The target was the outer membrane insertion C-signal protein from Bacteroidota: MKRVFIAAFLLLTMNSLQAQISPRVFGLRLSGNGSVSGAEISMQQELGMRSRMELDAGYRGNENVKRIYTTGMYHWYRNIHGGLYWFAGPGGSIGMYNDYKKGYYFNVALGTQIGVEYNLSELSVPLLLSFDVRGLYDFMGDDPGMGWGYALGIRYTLDW

The starting design was a 63-residue minibinder: DDEREALLIRLFILEGRKIFLTMSIAFIESDDDEDEELDERLFEAAVETTAAQIEVVEELRRQ

Co-folded model of the target and the binder:
Amino acid sequence: MKRVFIAAFLLLTMNSLQAQISPRVFGLRLSGNGSVSGAEISMQQELGMRSRMELDAGYRGNENVKRIYTTGMYHWYRNIHGGLYWFAGPGGSIGMYNDYKKGYYFNVALGTQIGVEYNLSELSVPLLLSFDVRGLYDFMGDDPGMGWGYALGIRYTLDW
Amino acid sequence: DDEREALLIRLFILEGRKIFLTMSIAFIESDDDEDEELDERLFEAAVETTAAQIEVVEELRRQ
């Protein structure tokens, strides 16, 4: 218990150091692939004029396996029209699984993401709505291989 | 410039690593059969990651 509090404190202190960077976006990303669904806390931060980084942290599970994971994606993004944007880029994910018989073990995945998003700022609403598809290759899980998934996201735009 | 963007990408990778380590520690510590050795290793990694992140922030300030 004590270590998780200290680790969370370390996480929070570095976030305040990063607060001077471009506008932040955070919210929820709900994902699935037809058989498994999950929920993620998601955040995005601009890196340059047309690039950004997305970090997602989430939980996914079923009756037999519980897993946590963190995904980082690098985006190129471009305006289509008005508030509508597309984005695409590479990224990766790391996860920890707790299997009933095997205990704790890790997974690493690499892949790509593509999606569209609509920024409701034109309507004076500080929300982003998104739809994306990811293809990730799992290296170390129970069943290594290519996995596909899709997600819907709702995120708030924050000014600092 | 390319060097600044590389440092920002590095910084975000380190932040993602910290998030994962923090979640993993919470995941293990919530379990009745807590693995204390794994917990210790993950915490040490979190401290090292924070130290590396500080170095990246200092390098960004010099630019």

The site combined a helical stretch of the target, including R3, L11, M14 and Q18, with a largely nonpolar strand surface, including M53, L55, I68, M96 and Y104. The binder's first helix touched both, and its second helix added further contacts. Below, residues belong to the binder unless labelled as the target's. All structures and outcomes were computed, so they are plausible predictions that no experiment has checked.

## Mutant 1: E5Y and I28P

With E5Y and I28P, predicted binding was greatly reduced. I28 had rested against target M96 and Y104, whereas E5 had no stable partner. The mutant could not be placed reliably, perhaps because proline, lacking a backbone NH, disturbed the first helix.

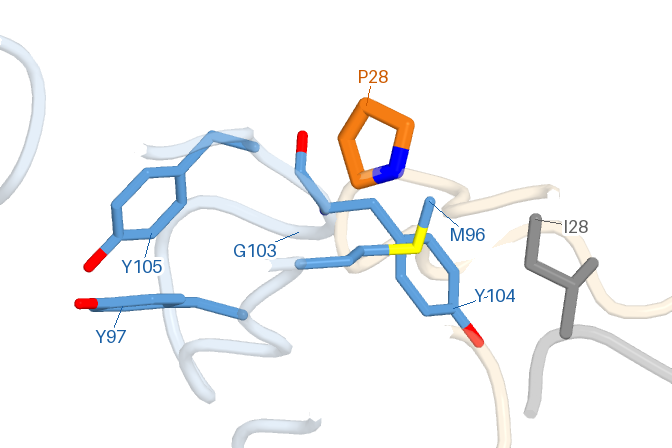
I28P is overlaid on the earlier pose near target M96 and Y104, with the old side chain gray, the new one orange and target residues blue. In every panel, a dashed line is a polar contact in that particular model; the text goes by what most predictions agree on, which may be fewer bonds.

## Mutant 2: F12D and L38F

The F12D and L38F mutant ranked far below the starting design. F12 had contacted target Q45, M53 and L55, and L38 target Y104 and F106. No dependable complex emerged; burying a charged aspartate among nonpolar side chains may have been costly.

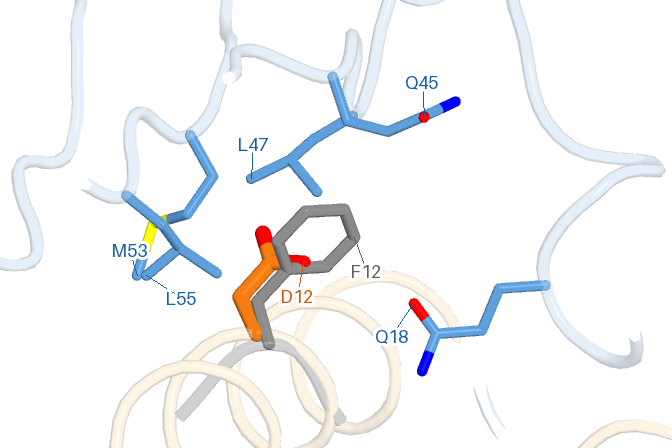
F12D is overlaid on the earlier pose near target Q45, M53 and L55.

## Mutant 3: L11E and M23L

Together, L11E and M23L were predicted to be severely damaging. L11 had touched target Q18, while M23 lay over target A57, G58 and I68. Branched leucine might fit there less well than flexible methionine, but with the pose uncertain, the new charge was equally suspect.

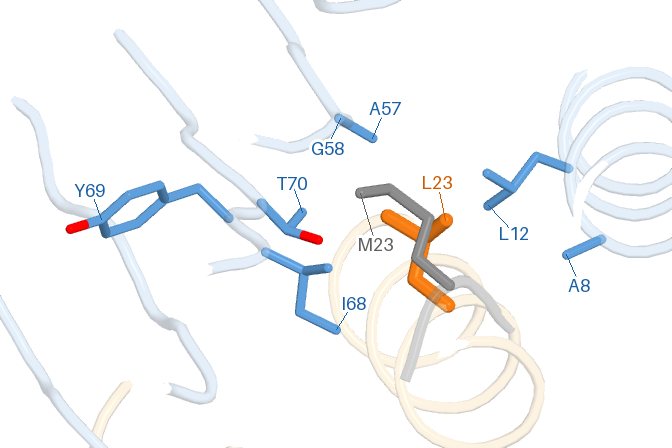
M23L is shown beside target A57, G58 and I68.

## Mutant 4: A26D and E40M

A26D with E40M made the design much less likely to bind, by the model. A26 had grazed target V4, and E40 had formed a salt bridge with target R3. Methionine cannot keep that bridge, and aspartate poorly suits a valine neighbour, although no trustworthy pose supported either explanation.

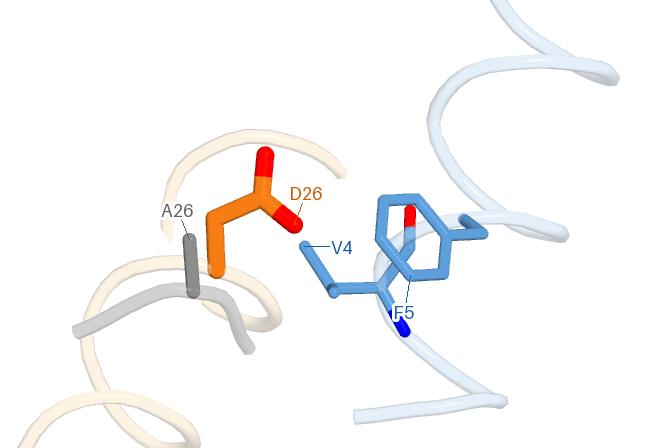
A26D is overlaid on the earlier pose near target V4 and F5.

## Mutant 5: L11N and I28L

The mutant carrying L11N and I28L ranked lower. Its placement was unresolved, so it was unclear whether position 11 still met target Q18, or position 28 target M96 and Y104. Asparagine's low helix propensity may have contributed.

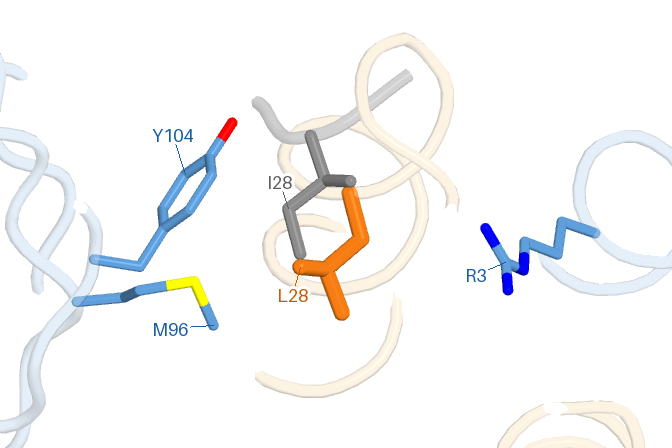
I28L appears with target R3, M96 and Y104.

## Mutant 6: L11Q and S24I

L11Q and S24I left predicted binding essentially unchanged, and the starting design remained the current lead. Position 11 shifted from target Q18 to I21, while I24 touched target M96 as serine had. K18 gained hydrogen bonds to target T13, but K18 and I19 both left target L11, so gains and losses may have cancelled.

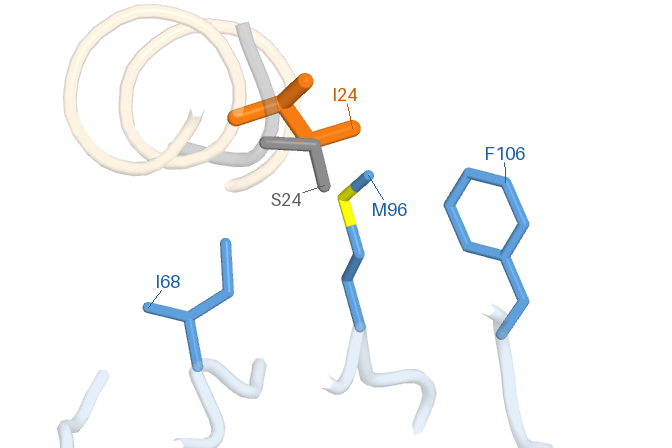
S24I is shown with target I68, M96 and F106.

## Mutant 7: L11A and K18N

With L11A and K18N, predicted binding was greatly improved, and this mutant became the current lead. A11 exchanged leucine's packing against target Q18 for a backbone hydrogen bond. K18 had bonded to the backbone of target L10 and lain against target L11 and M14; N18 only brushed target L11.

Elsewhere, E15 gained a salt bridge to target R24, R4 bonded to the backbone of target I21, and F20 reached target I68. The smaller side chains perhaps let the helix settle differently, though neither could be credited alone.

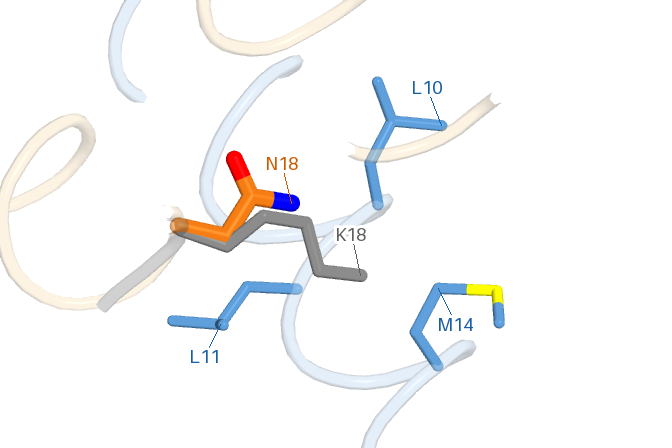
K18N is shown beside target L10, L11 and M14.

## Mutant 8: E5L and E36K

The E5L and E36K mutant was predicted to bind worse. In the current lead, E5 hydrogen-bonded to target S51 and Y74; leucine kept only the contact with target L47. K36 lost glutamate's salt bridge to target R3, although E40 formed one instead. The missing hydrogen bonds were a plausible cause.

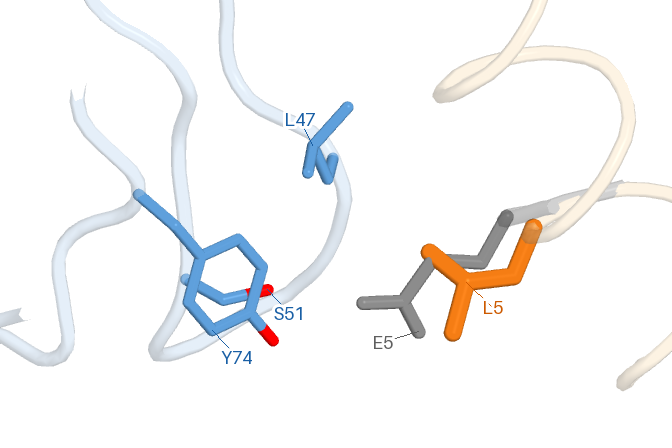
E5L appears with target L47, S51 and Y74.

## Mutant 9: E15S and A26K

Combining E15S with A26K ranked far lower. E15 had hydrogen-bonded to target Q18 and paired with target R24, a role for which serine is probably too short and lacks the charge. Lysine also added bulk where A26 had skimmed target V4. The model found no convincing arrangement for this mutant.

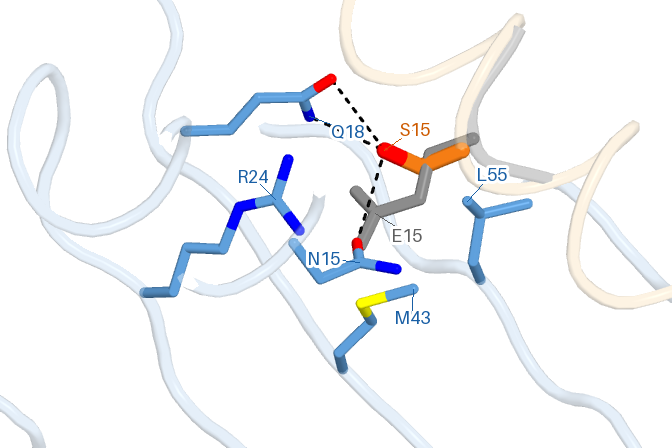
E15S is shown with target N15, Q18 and R24.

## Mutant 10: F12A and D33Y

F12A and D33Y were predicted to be advantageous, and both were carried forward. F12 had spanned target Q45, M53, E54 and L55, whereas alanine touched only target M53. Loop position 33 had no lasting contact before or after. I9 newly reached target Y74, but the contacts did not readily explain the gain.

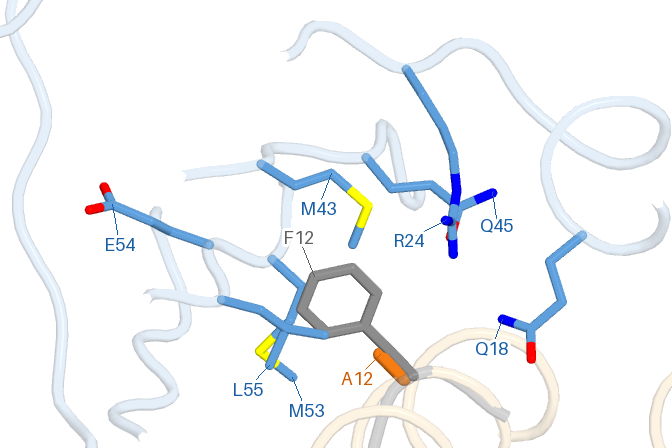
F12A appears beside target Q45, M53, E54 and L55.

## Mutant 11: I9V and E15I

Predicted binding fell sharply with I9V and E15I. The shorter V9 kept target L47 but lost target Y74. I15 lay against target M14, N15, Q18 and L55, yet gave up glutamate's hydrogen bonds to target N15 and Q18 and its salt bridge to target R24. Nonpolar packing apparently could not replace that polar network.

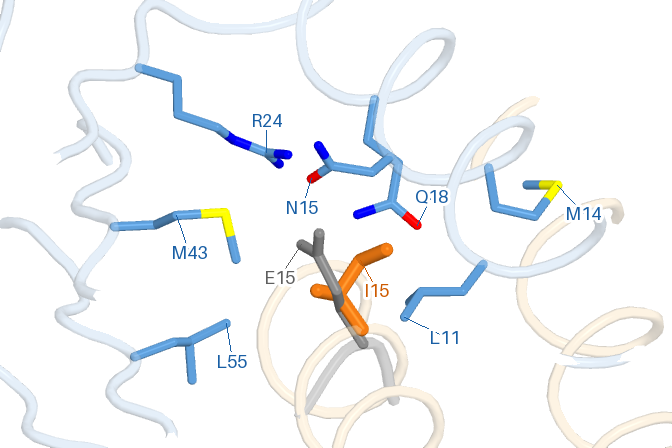
E15I is shown among target M14, N15, Q18, R24 and L55.

## Mutant 12: N18L and F27Y

The N18L and F27Y mutant ranked higher and became the current lead. Where asparagine had scarcely reached target L11, leucine packed against target L11 and M14, a natural match for these nonpolar residues. Y27 kept phenylalanine's packing with target I68, M96 and Y97, lost target R67 and Y104, and hydrogen-bonded to the target backbone at K66 and N98. Either the leucine or the added hydroxyl could have helped.

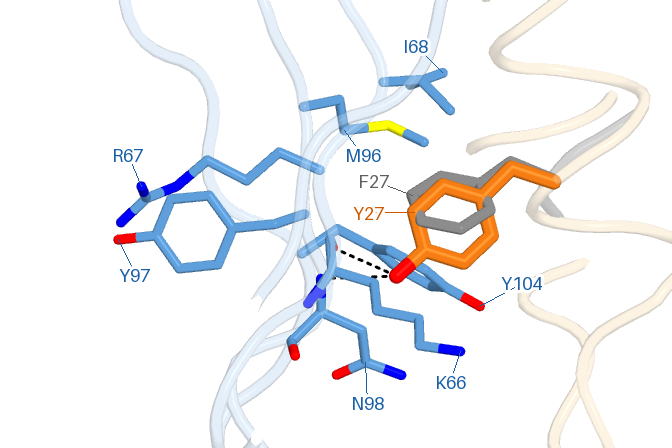
F27Y appears with target K66, I68, M96 and N98.

## Mutant 13: L8I and L18N

By the model, L8I with L18N was less likely to bind. I8 retained target L47 and added target I21, but N18 lost target M14 and hardly met target L11. Since Y27 was still present, this suggested that leucine at 18 mattered, although L8I may have shared the cost.

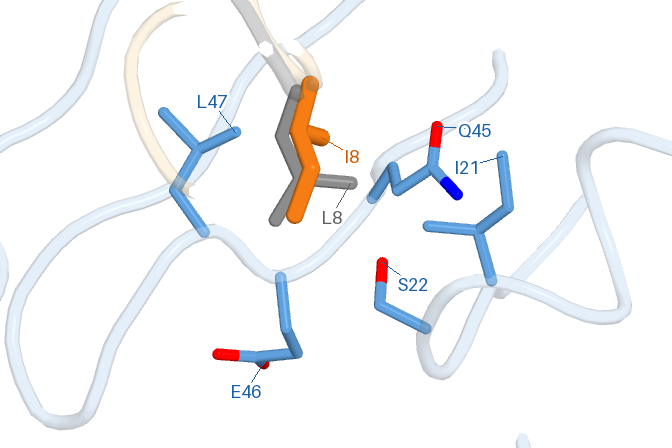
L8I is shown near target I21 and L47.

## Mutant 14: L8F and L38T

L8F and L38T reduced predicted binding. F8 reached target I21 and S22 as well as L47, while T38 lost leucine's contact with target Y104. The hydrogen bonds from R4 to target I21 and from A11 to target Q18 also disappeared, possibly because the larger ring displaced the helix.

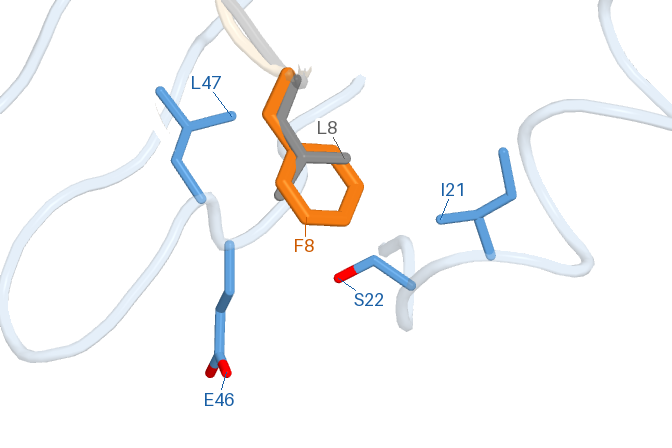
L8F appears beside target I21, S22 and L47.

## Mutant 15: D35N and E36A

D35N and E36A were predicted to be tolerated, ranking about level with the current lead, and were not kept. N35 touched target Y104 just as aspartate had. A36 gave up the salt bridge to target R3, suggesting that this ion pair contributed little.

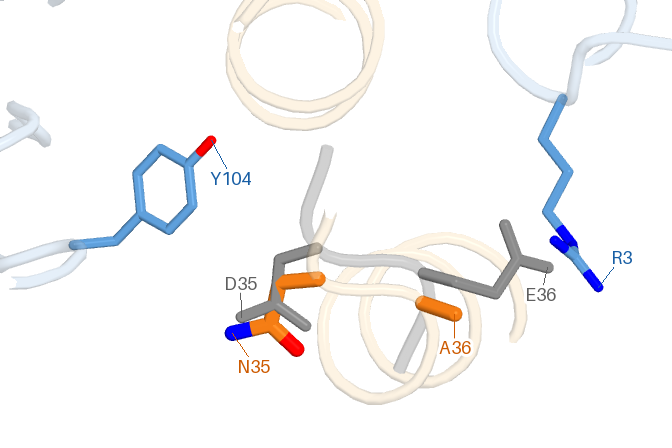
D35N and E36A are shown with target R3 and Y104.

## Mutant 16: A12Y and E15V

The A12Y and E15V mutant was predicted to bind far worse. Y12 extended beyond target M53 to E54 and L55, hydrogen-bonding to the backbone of the latter two. V15 kept only target L55, losing target N15, Q18 and R24. As with serine and isoleucine, removing glutamate was the likely cause, though it was never tested alone.

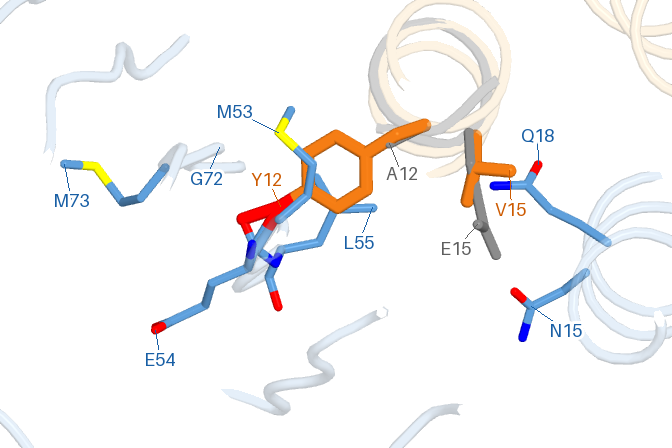
E15V and A12Y appear with target N15, Q18, M53, E54 and L55.

## The resulting design

The best design was mutant 12, which ranked far above the start and differed from it by L11A, F12A, K18L, F27Y and D33Y: DDEREALLIRAAILEGRLIFLTMSIAYIESDDYEDEELDERLFEAAVETTAAQIEVVEELRRQ

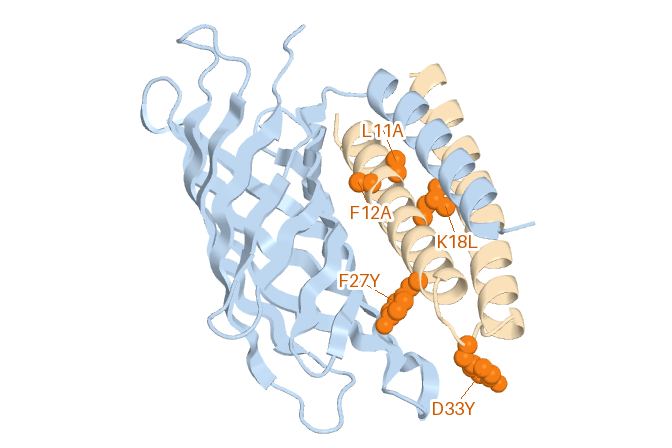
The final complex is shown with the target pale blue, the binder pale orange and side chains that differ from the start as orange spheres.

The predictions favored a first helix that combined nonpolar packing with well-placed polar groups. The strongest case was for glutamate at 15, facing target N15, Q18 and R24. They also favored glutamate at 5 for target S51 and Y74, alanine at 11 and 12, leucine at 18 for target L11 and M14, and tyrosine at 27 for the backbone of target K66 and N98. Hydrophobic F20, M23 and I28 covered the target's strands, while F43 and I54 met its helical stretch.

The changes to avoid, by the model, were replacing E15, putting proline at 28, placing charges at 11, 12 or 26, and exchanging the leucines at 8 or 38. Added contacts did not by themselves raise predicted binding, and the E36 salt bridge appeared dispensable. Because every mutant carried two mutations, each single-position preference remained an inference.